# Minibinder mutations against a RelE/ParE family toxin

Target, a type II toxin-antitoxin system RelE/ParE family toxin: MGKLHYSRQAREDLFDIWLYVALHHSDALADAIYDRIAERCARLAAHPKLGALRSDIGPEARALVVERWLVLYRVTDYGAQVVRVIDGARDISMIGWNPE

Starting design, an 82-residue minibinder: SPEVERKYSSLWNVMKRIVKPEAKSPEDLEELAFKEMKMYVEIQIGKRGKKKGMSPEEIEKQIAEVLASREGTEAFVREVLQ

Co-folded model of the target and the binder:
């Protein structure tokens, strides 16, 4: 069984999303969005190739779309590592790809 | 304030969900979740400090002051949630 790991930057991204929604809308909505993203990411442990390759972002980079969010991740020996979680409307060229 | 406390409780649960895959016991889960909270406090102080033009040394000093106790750390988080 594969494992899912969140990079330090991905954990920061997730918390920033939660915080923005909690402060500007509600904590209930923030929790729901977090849970939706986490549920989709959890599937990457068993199915790491679900997301499309995104060589334009970086070597081995893959993307999984979750509503308006883009989960950027890579396949690893142990399963998958989520590297970033970003707003899908954002300019991808400004996204840092630094796995680990 | 009841609203801040609800948000704090929700945030605490998110921290636990983030670290749960690595936790080896309920006690380990609590320790890892608080460590995750400390990491986030460090990040928020850094972001605020950079926006204020603080030097790296000033930012590190503020981080050390806030993280010096559990109470200080939790108070900072509640301030963020206001």
């Amino acid at each position: 069984m594969g494992k899912l790991h969140y990079s330090r930057q991905a954990r920061e991204d997730l918390f920033d999303i939660w915080l923005y929604v909690a402060l500007h809308h509600s904590d209930a909505l923030a929790d729901a969005i977090y849970d939706r993203i986490a549920e989709r990411c959890a599937r990457l442990a068993a199915h790491p190739k679900l997301g499309a390759l995104r060589s334009d972002i970086g070597p081995e980079a893959r993307a999984l779309v979750v509503e308006r969010w883009l989960v950027l991740y890579r396949v690893t020996d142990y399963g998958a590592q989520v590297v970033r979680v970003i707003d899908g409307a954002r300019d991808i060229s400004m996204i840092g790809w630094n796995p680990e | 304030s009841p609203e801040v406390e609800r948000k704090y409780s929700s945030l605490w649960n998110v921290m636990k969900r983030i670290v749960k895959p690595e936790a080896k016991s309920p006690e380990d889960l609590e320790e890892l979740a608080f460590k995750e909270m400390k990491m986030y406090v460090e990040i928020q102080i850094g972001k605020r400090g950079k926006k204020k033009g603080m030097s790296p040394e000033e930012i590190e000093k503020q981080i050390a002051e806030v993280l010096a106790s559990r109470e200080g750390t939790e108070a900072f988080v509640r301030e963020v949630l206001q």

The site lay on the target's helices, where a hydrophobic patch of F15, W18, L19 and Y34 was bordered by basic R8 and R11 and acidic E12, D16, D27, D31 and D35. The binder faced it with helices 1, 2 and 4.

All structures and effects on binding described here were computed, not measured. Each step mutated the parent, meaning the best design up to that point, and mutations were carried forward only where stated.

## Step 1: R17A and Y40D

The R17A/Y40D variant was predicted to bind far more weakly than the parent. R17, on binder helix 1, had touched target Y34 and formed a salt bridge with D35. Y40, on helix 2, had rested against target F15 and hydrogen-bonded to D16. The variant could not be placed reliably. A lost bridge and a new negative charge near D16 were both plausible causes.

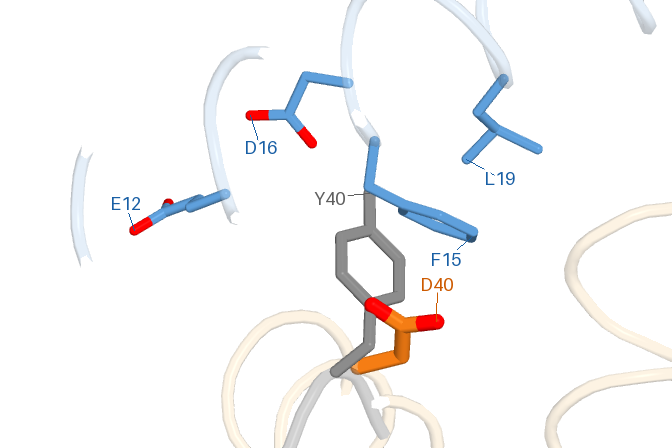
Y40D laid onto the parent's pose, with the old side chain gray, the new one orange and target E12, F15, D16 and L19 blue. In every panel, a dashed line is a polar contact in that particular model; a bond that most other predictions lack is treated as absent in the text.

## Step 2: S10E

Set against S10E, the parent was expected to be much the better binder. The helix 1 serine had hydrogen-bonded to target D31. No dependable binding mode emerged for the variant, but a longer, negative side chain would probably be repelled by that aspartate.

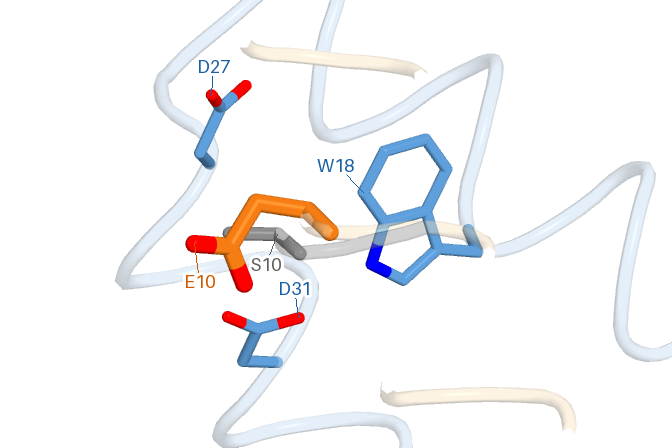
S10E beside target W18, D27 and D31.

## Step 3: Y40N and K47I

Following Y40N and K47I, the modelled complex was less stable, and its geometry was uncertain. The pair removed the ring that met target F15 and the helix 2 lysine that bridged to target E12 and D16. Either loss could have been responsible.

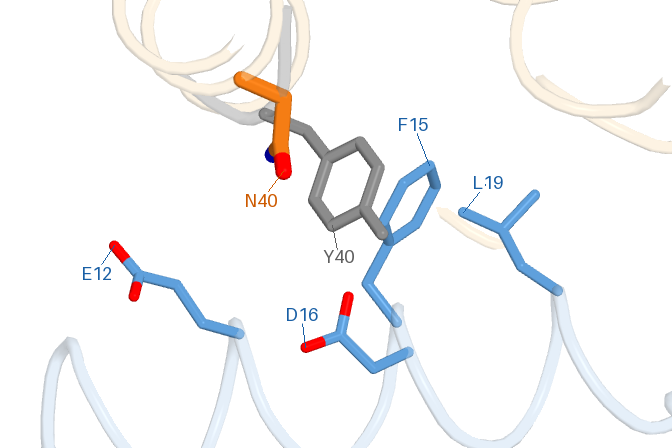
Y40N near target E12, F15, D16 and L19.

## Step 4: R17I

Predicted binding deteriorated after R17I. The new contacts could not be trusted, but isoleucine has no charge with which to replace the arginine's salt bridge to target D35.

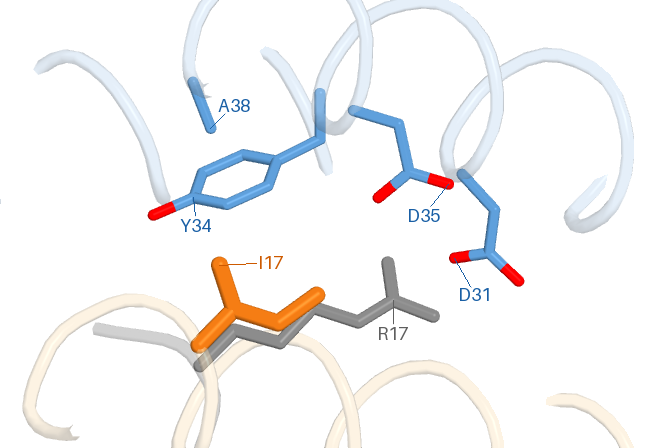
R17I with target D31, Y34, D35 and A38.

## Step 5: E36K

Compared with the parent, E36K gave far weaker computed binding. E36, on binder helix 2, had paired with target R11. Reversing its charge presumably turned attraction into repulsion, although the variant's placement was too uncertain to show this.

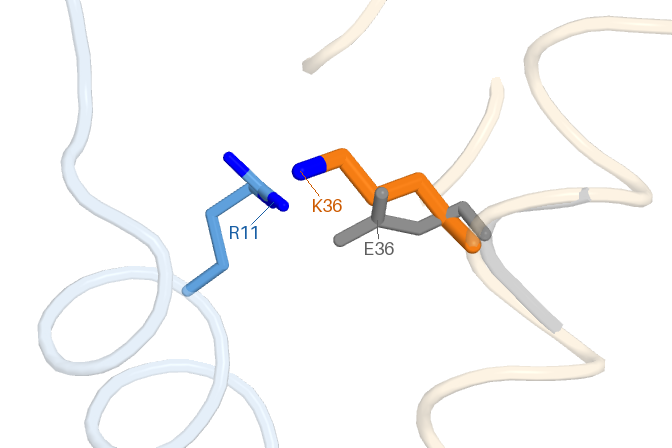
E36K laid onto the parent's pose, beside target R11.

## Step 6: I18M

The I18M variant was predicted to outperform the parent by a wide margin. At this helix 1 position, isoleucine had touched target R11 and Y34. Methionine kept both and also reached target Y6, L14 and F15, suggesting that a longer, flexible, unbranched chain fitted the space between them better. I18M was carried forward.

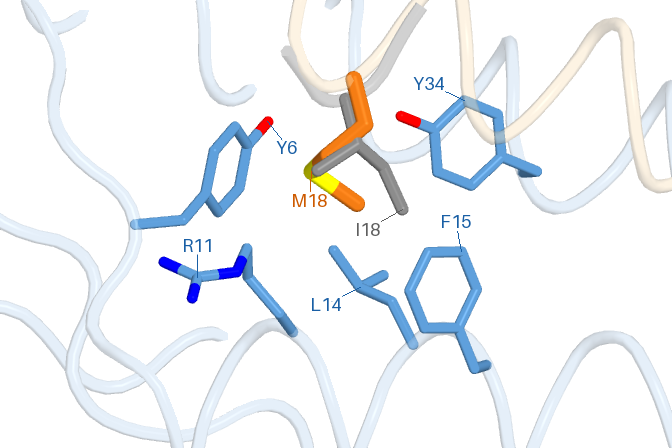
I18M among target Y6, R11, L14, F15 and Y34.

## Step 7: M18F and L81I

With M18F and L81I, the complex was predicted to be less stable. Phenylalanine kept the methionine's contacts apart from target L14. On helix 4, residue 81 switched from target W18 to L19, while binder M39 lost target R8. The rigid ring or the departure from W18 may have been to blame.

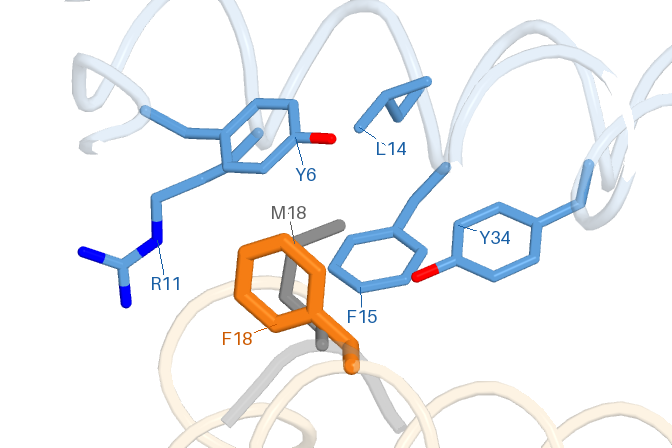
M18F among target Y6, R11, L14, F15 and Y34.

## Step 8: M18Y

Modelled binding deteriorated sharply after M18Y. The binder took a different pose, in which tyrosine met target F15 and W18 and gave up Y6, R11, L14 and Y34. A bulky ring with a polar tip apparently could not settle where methionine had.

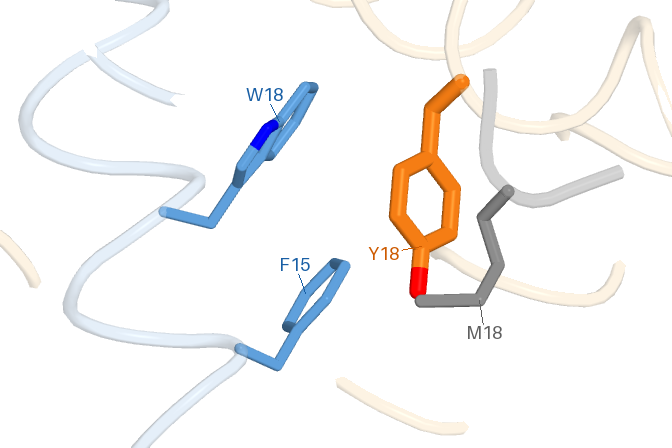
M18Y with target F15 and W18, the parent laid onto the new pose.

## Step 9: R6V

The R6V variant bound more weakly than the parent in the prediction. R6, on binder helix 1, had formed a salt bridge with target D27, whereas valine only grazed it. The position seemed to need arginine's reach and charge.

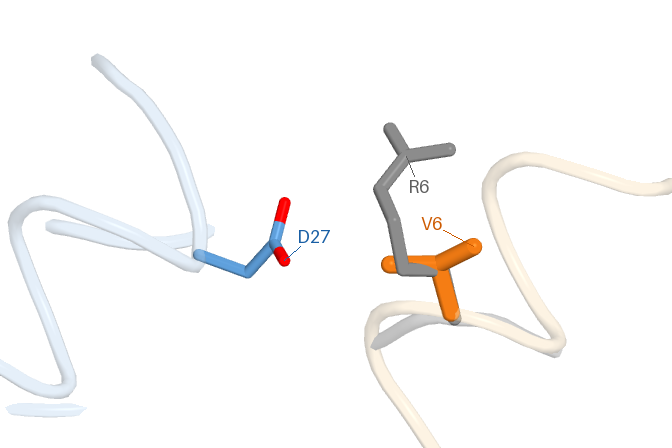
R6V beside target D27.

## Step 10: L81A and Q82L

Against L81A and Q82L, the parent remained by far the better predicted binder. L81 had leaned on target W18, but alanine merely brushed L19. The terminal residue 82 went from skimming target L23 to skimming W18, L19 and L23. Binder V80 lost target L19, and new bonds from binder K7 to the target's A22 backbone and D27 did not compensate. Looser hydrophobic packing was a likely cause, though neither mutation was tested alone.

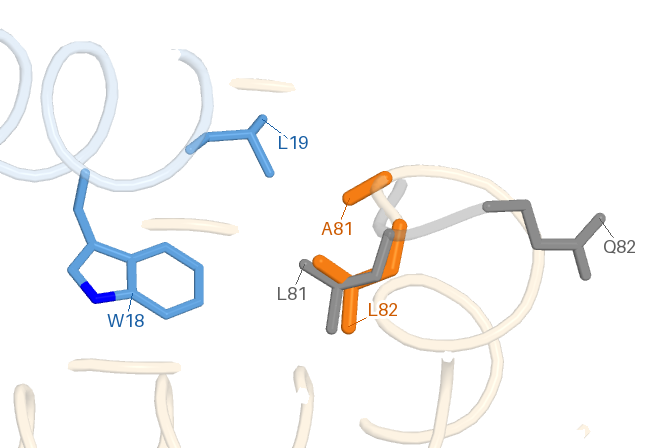
L81A and Q82L with target W18 and L19, the parent laid onto the new pose.

## Step 11: L11H

Following L11H, the computed complex was far less stable. Both side chains lay against target W18 from helix 1, so the contacts did not explain the drop. Polar histidine may have been a poor match for the hydrophobic patch.

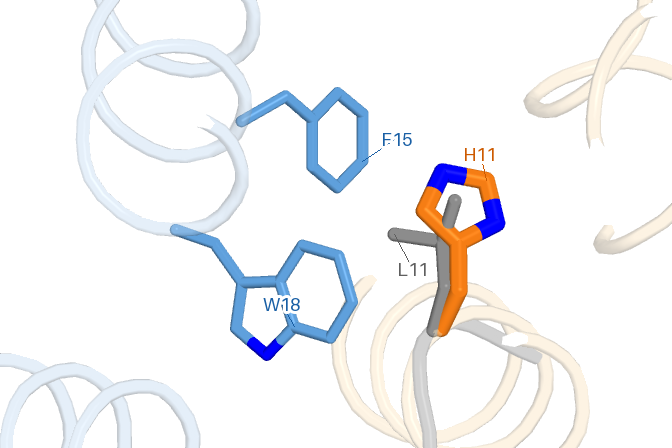
L11H beside target F15 and W18.

## Step 12: L11I

Predicted binding fell steeply after L11I. Isoleucine still touched target W18, binder S10 now did too, and binder K7 gained a hydrogen bond to the target's A22 backbone. Nothing in these contacts accounted for the result, although isoleucine's branching near the backbone generally suits helices less well.

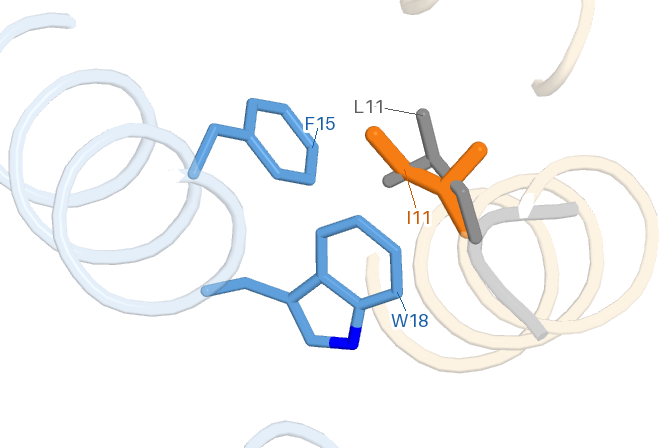
L11I beside target F15 and W18.

## Step 13: R17L

Relative to the parent, R17L was expected to bind more weakly. Leucine rested on target Y34 but gave up the salt bridge to D35. As with R17I, a hydrophobic side chain appeared to be no substitute for the charge pair.

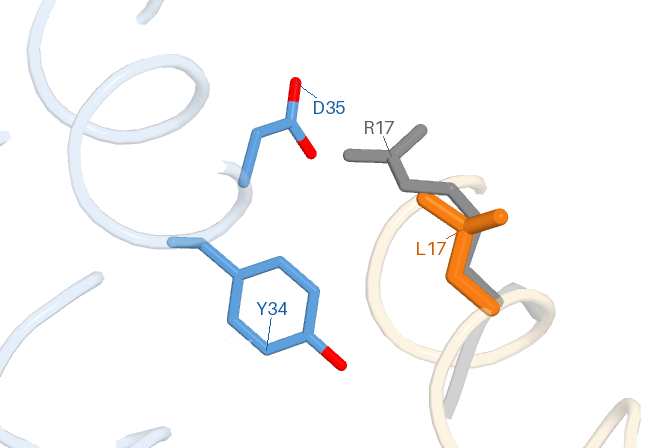
R17L with target Y34 and D35.

## Step 14: Y40Q

With Y40Q, the parent was surpassed in predicted binding. Tyrosine had lain against target F15. Glutamine kept that contact and added a hydrogen bond to the target's R11 backbone. Binder Q44 also gained target F15, and binder K7 bonded to the target's A22 backbone. Glutamine may have offered reach that aspartate and asparagine lacked, though those were tried only alongside other mutations. Y40Q joined I18M in the parent.

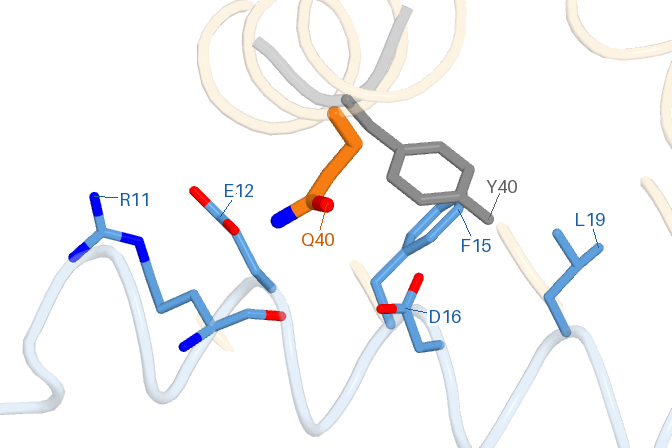
Y40Q among target R11, E12, F15, D16 and L19.

## Step 15: K7F and L11I

After K7F and L11I, the modelled complex was about as stable as before. On helix 1, residue 7 traded its backbone hydrogen bond to target A22 and its D27 contact for packing against W18, L19, A22 and L23. Residue 11 stayed on target F15 and W18. Binder S10 and V14 gained packing, but S10 lost its bond to target D31, and binder M39 and V80 lost target R11 and L19, respectively. Phenylalanine may have offset the cost of L11I, although the parent had also changed since step 12.

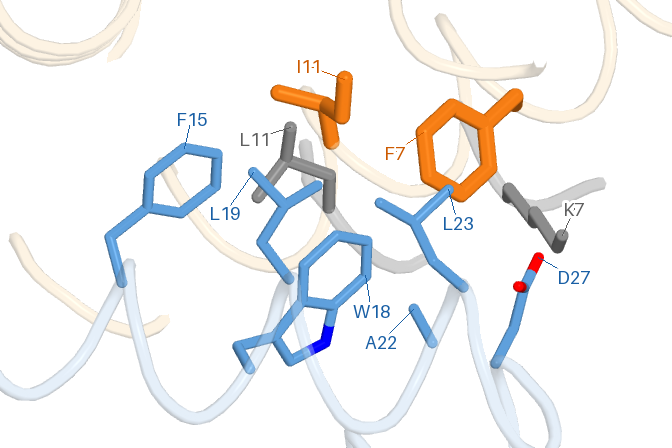
K7F and L11I with target F15, W18, L19, A22, L23 and D27.

## Step 16: K7M

Computed binding remained comparable after K7M. Methionine lost the lysine's hydrogen bond to the target backbone but lay against A22, L23 and D27, apparently an even exchange. The parent kept K7.

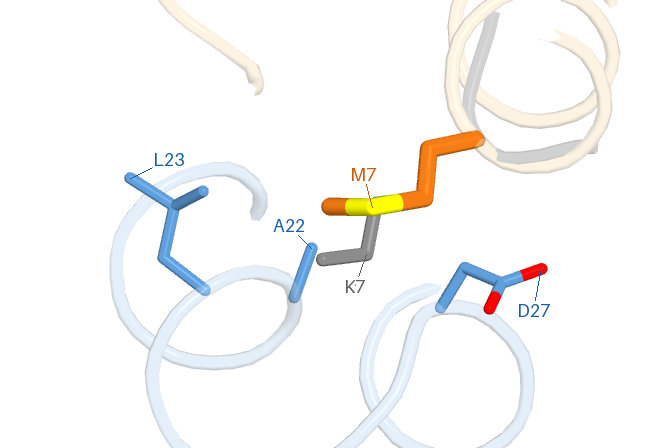
K7M beside target A22, L23 and D27.

## Step 17: S10Y and L11Y

The S10Y/L11Y variant was predicted to bind much more weakly than the parent. Residue 10 exchanged hydrogen bonds to target D27 and D31 for packing against them and W18, while residue 11 stayed on F15 and W18. Binder R17 gained target D31 and Y34, but binder K7, Q44 and L81 lost their packing on target D27, F15 and W18, respectively. The two large rings probably crowded the interface, in unknown shares.

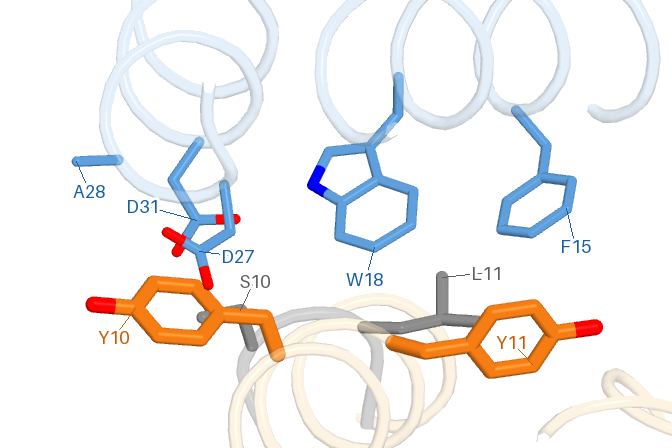
S10Y and L11Y with target F15, W18, D27, A28 and D31.

## Step 18: M15L and I43Y

With M15L and I43Y, the variant was expected to outperform the parent. Residue 15, on helix 1, stayed against target F15. On helix 2, tyrosine kept the isoleucine's contact with target E12 and also touched and hydrogen-bonded to D16. Binder E22 and E36 gained salt bridges to target R11 and R8, respectively, while binder M39 lost R11. A hydrogen-bond donor plausibly suited this acidic edge, but neither mutation could be credited alone. Both were kept.

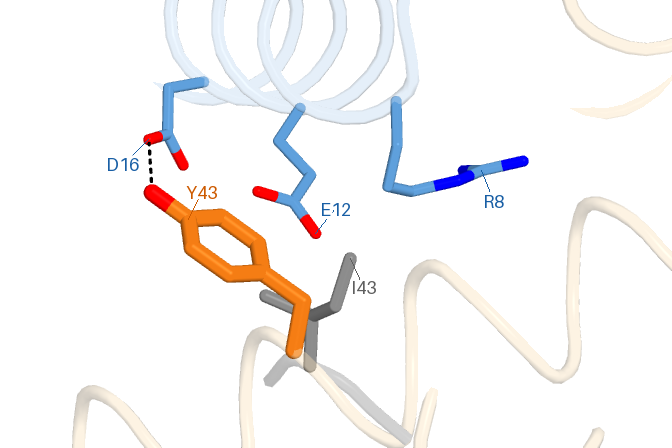
I43Y with target R8, E12 and D16.

## The design with M15L, I18M, Y40Q and I43Y

The best design overall, predicted to bind far better than the start, was: SPEVERKYSSLWNVLKRMVKPEAKSPEDLEELAFKEMKMQVEYQIGKRGKKKGMSPEEIEKQIAEVLASREGTEAFVREVLQ

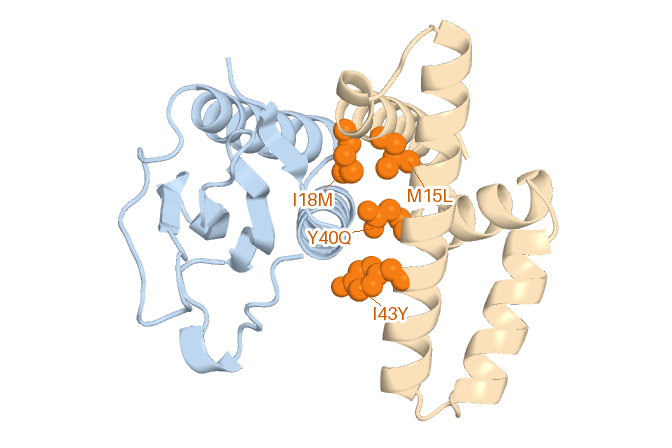
The final complex, with the target pale blue, the binder pale orange and side chains that differ from the start as orange spheres.

## What the target wanted from a binder

The predictions favored well-fitted hydrophobic side chains over target F15, W18 and Y34, most clearly methionine at binder position 18 and leucine at 11. Binder V14, L15, V80 and L81 completed the cover of the patch, and position 7 tolerated methionine in place of lysine.

Around the rim, they favored complementary charges: binder R6 and R17 facing target D27 and D35, and binder E36 facing target R8 and R11. They also favored a small hydrogen-bond donor at binder position 10, glutamine at 40 and, together with L15, tyrosine at 43.

They disfavored rings at binder positions 11 and 18, L11I on its own, hydrophobic replacements for R6 or R17, and like charges opposite target D31 or R11.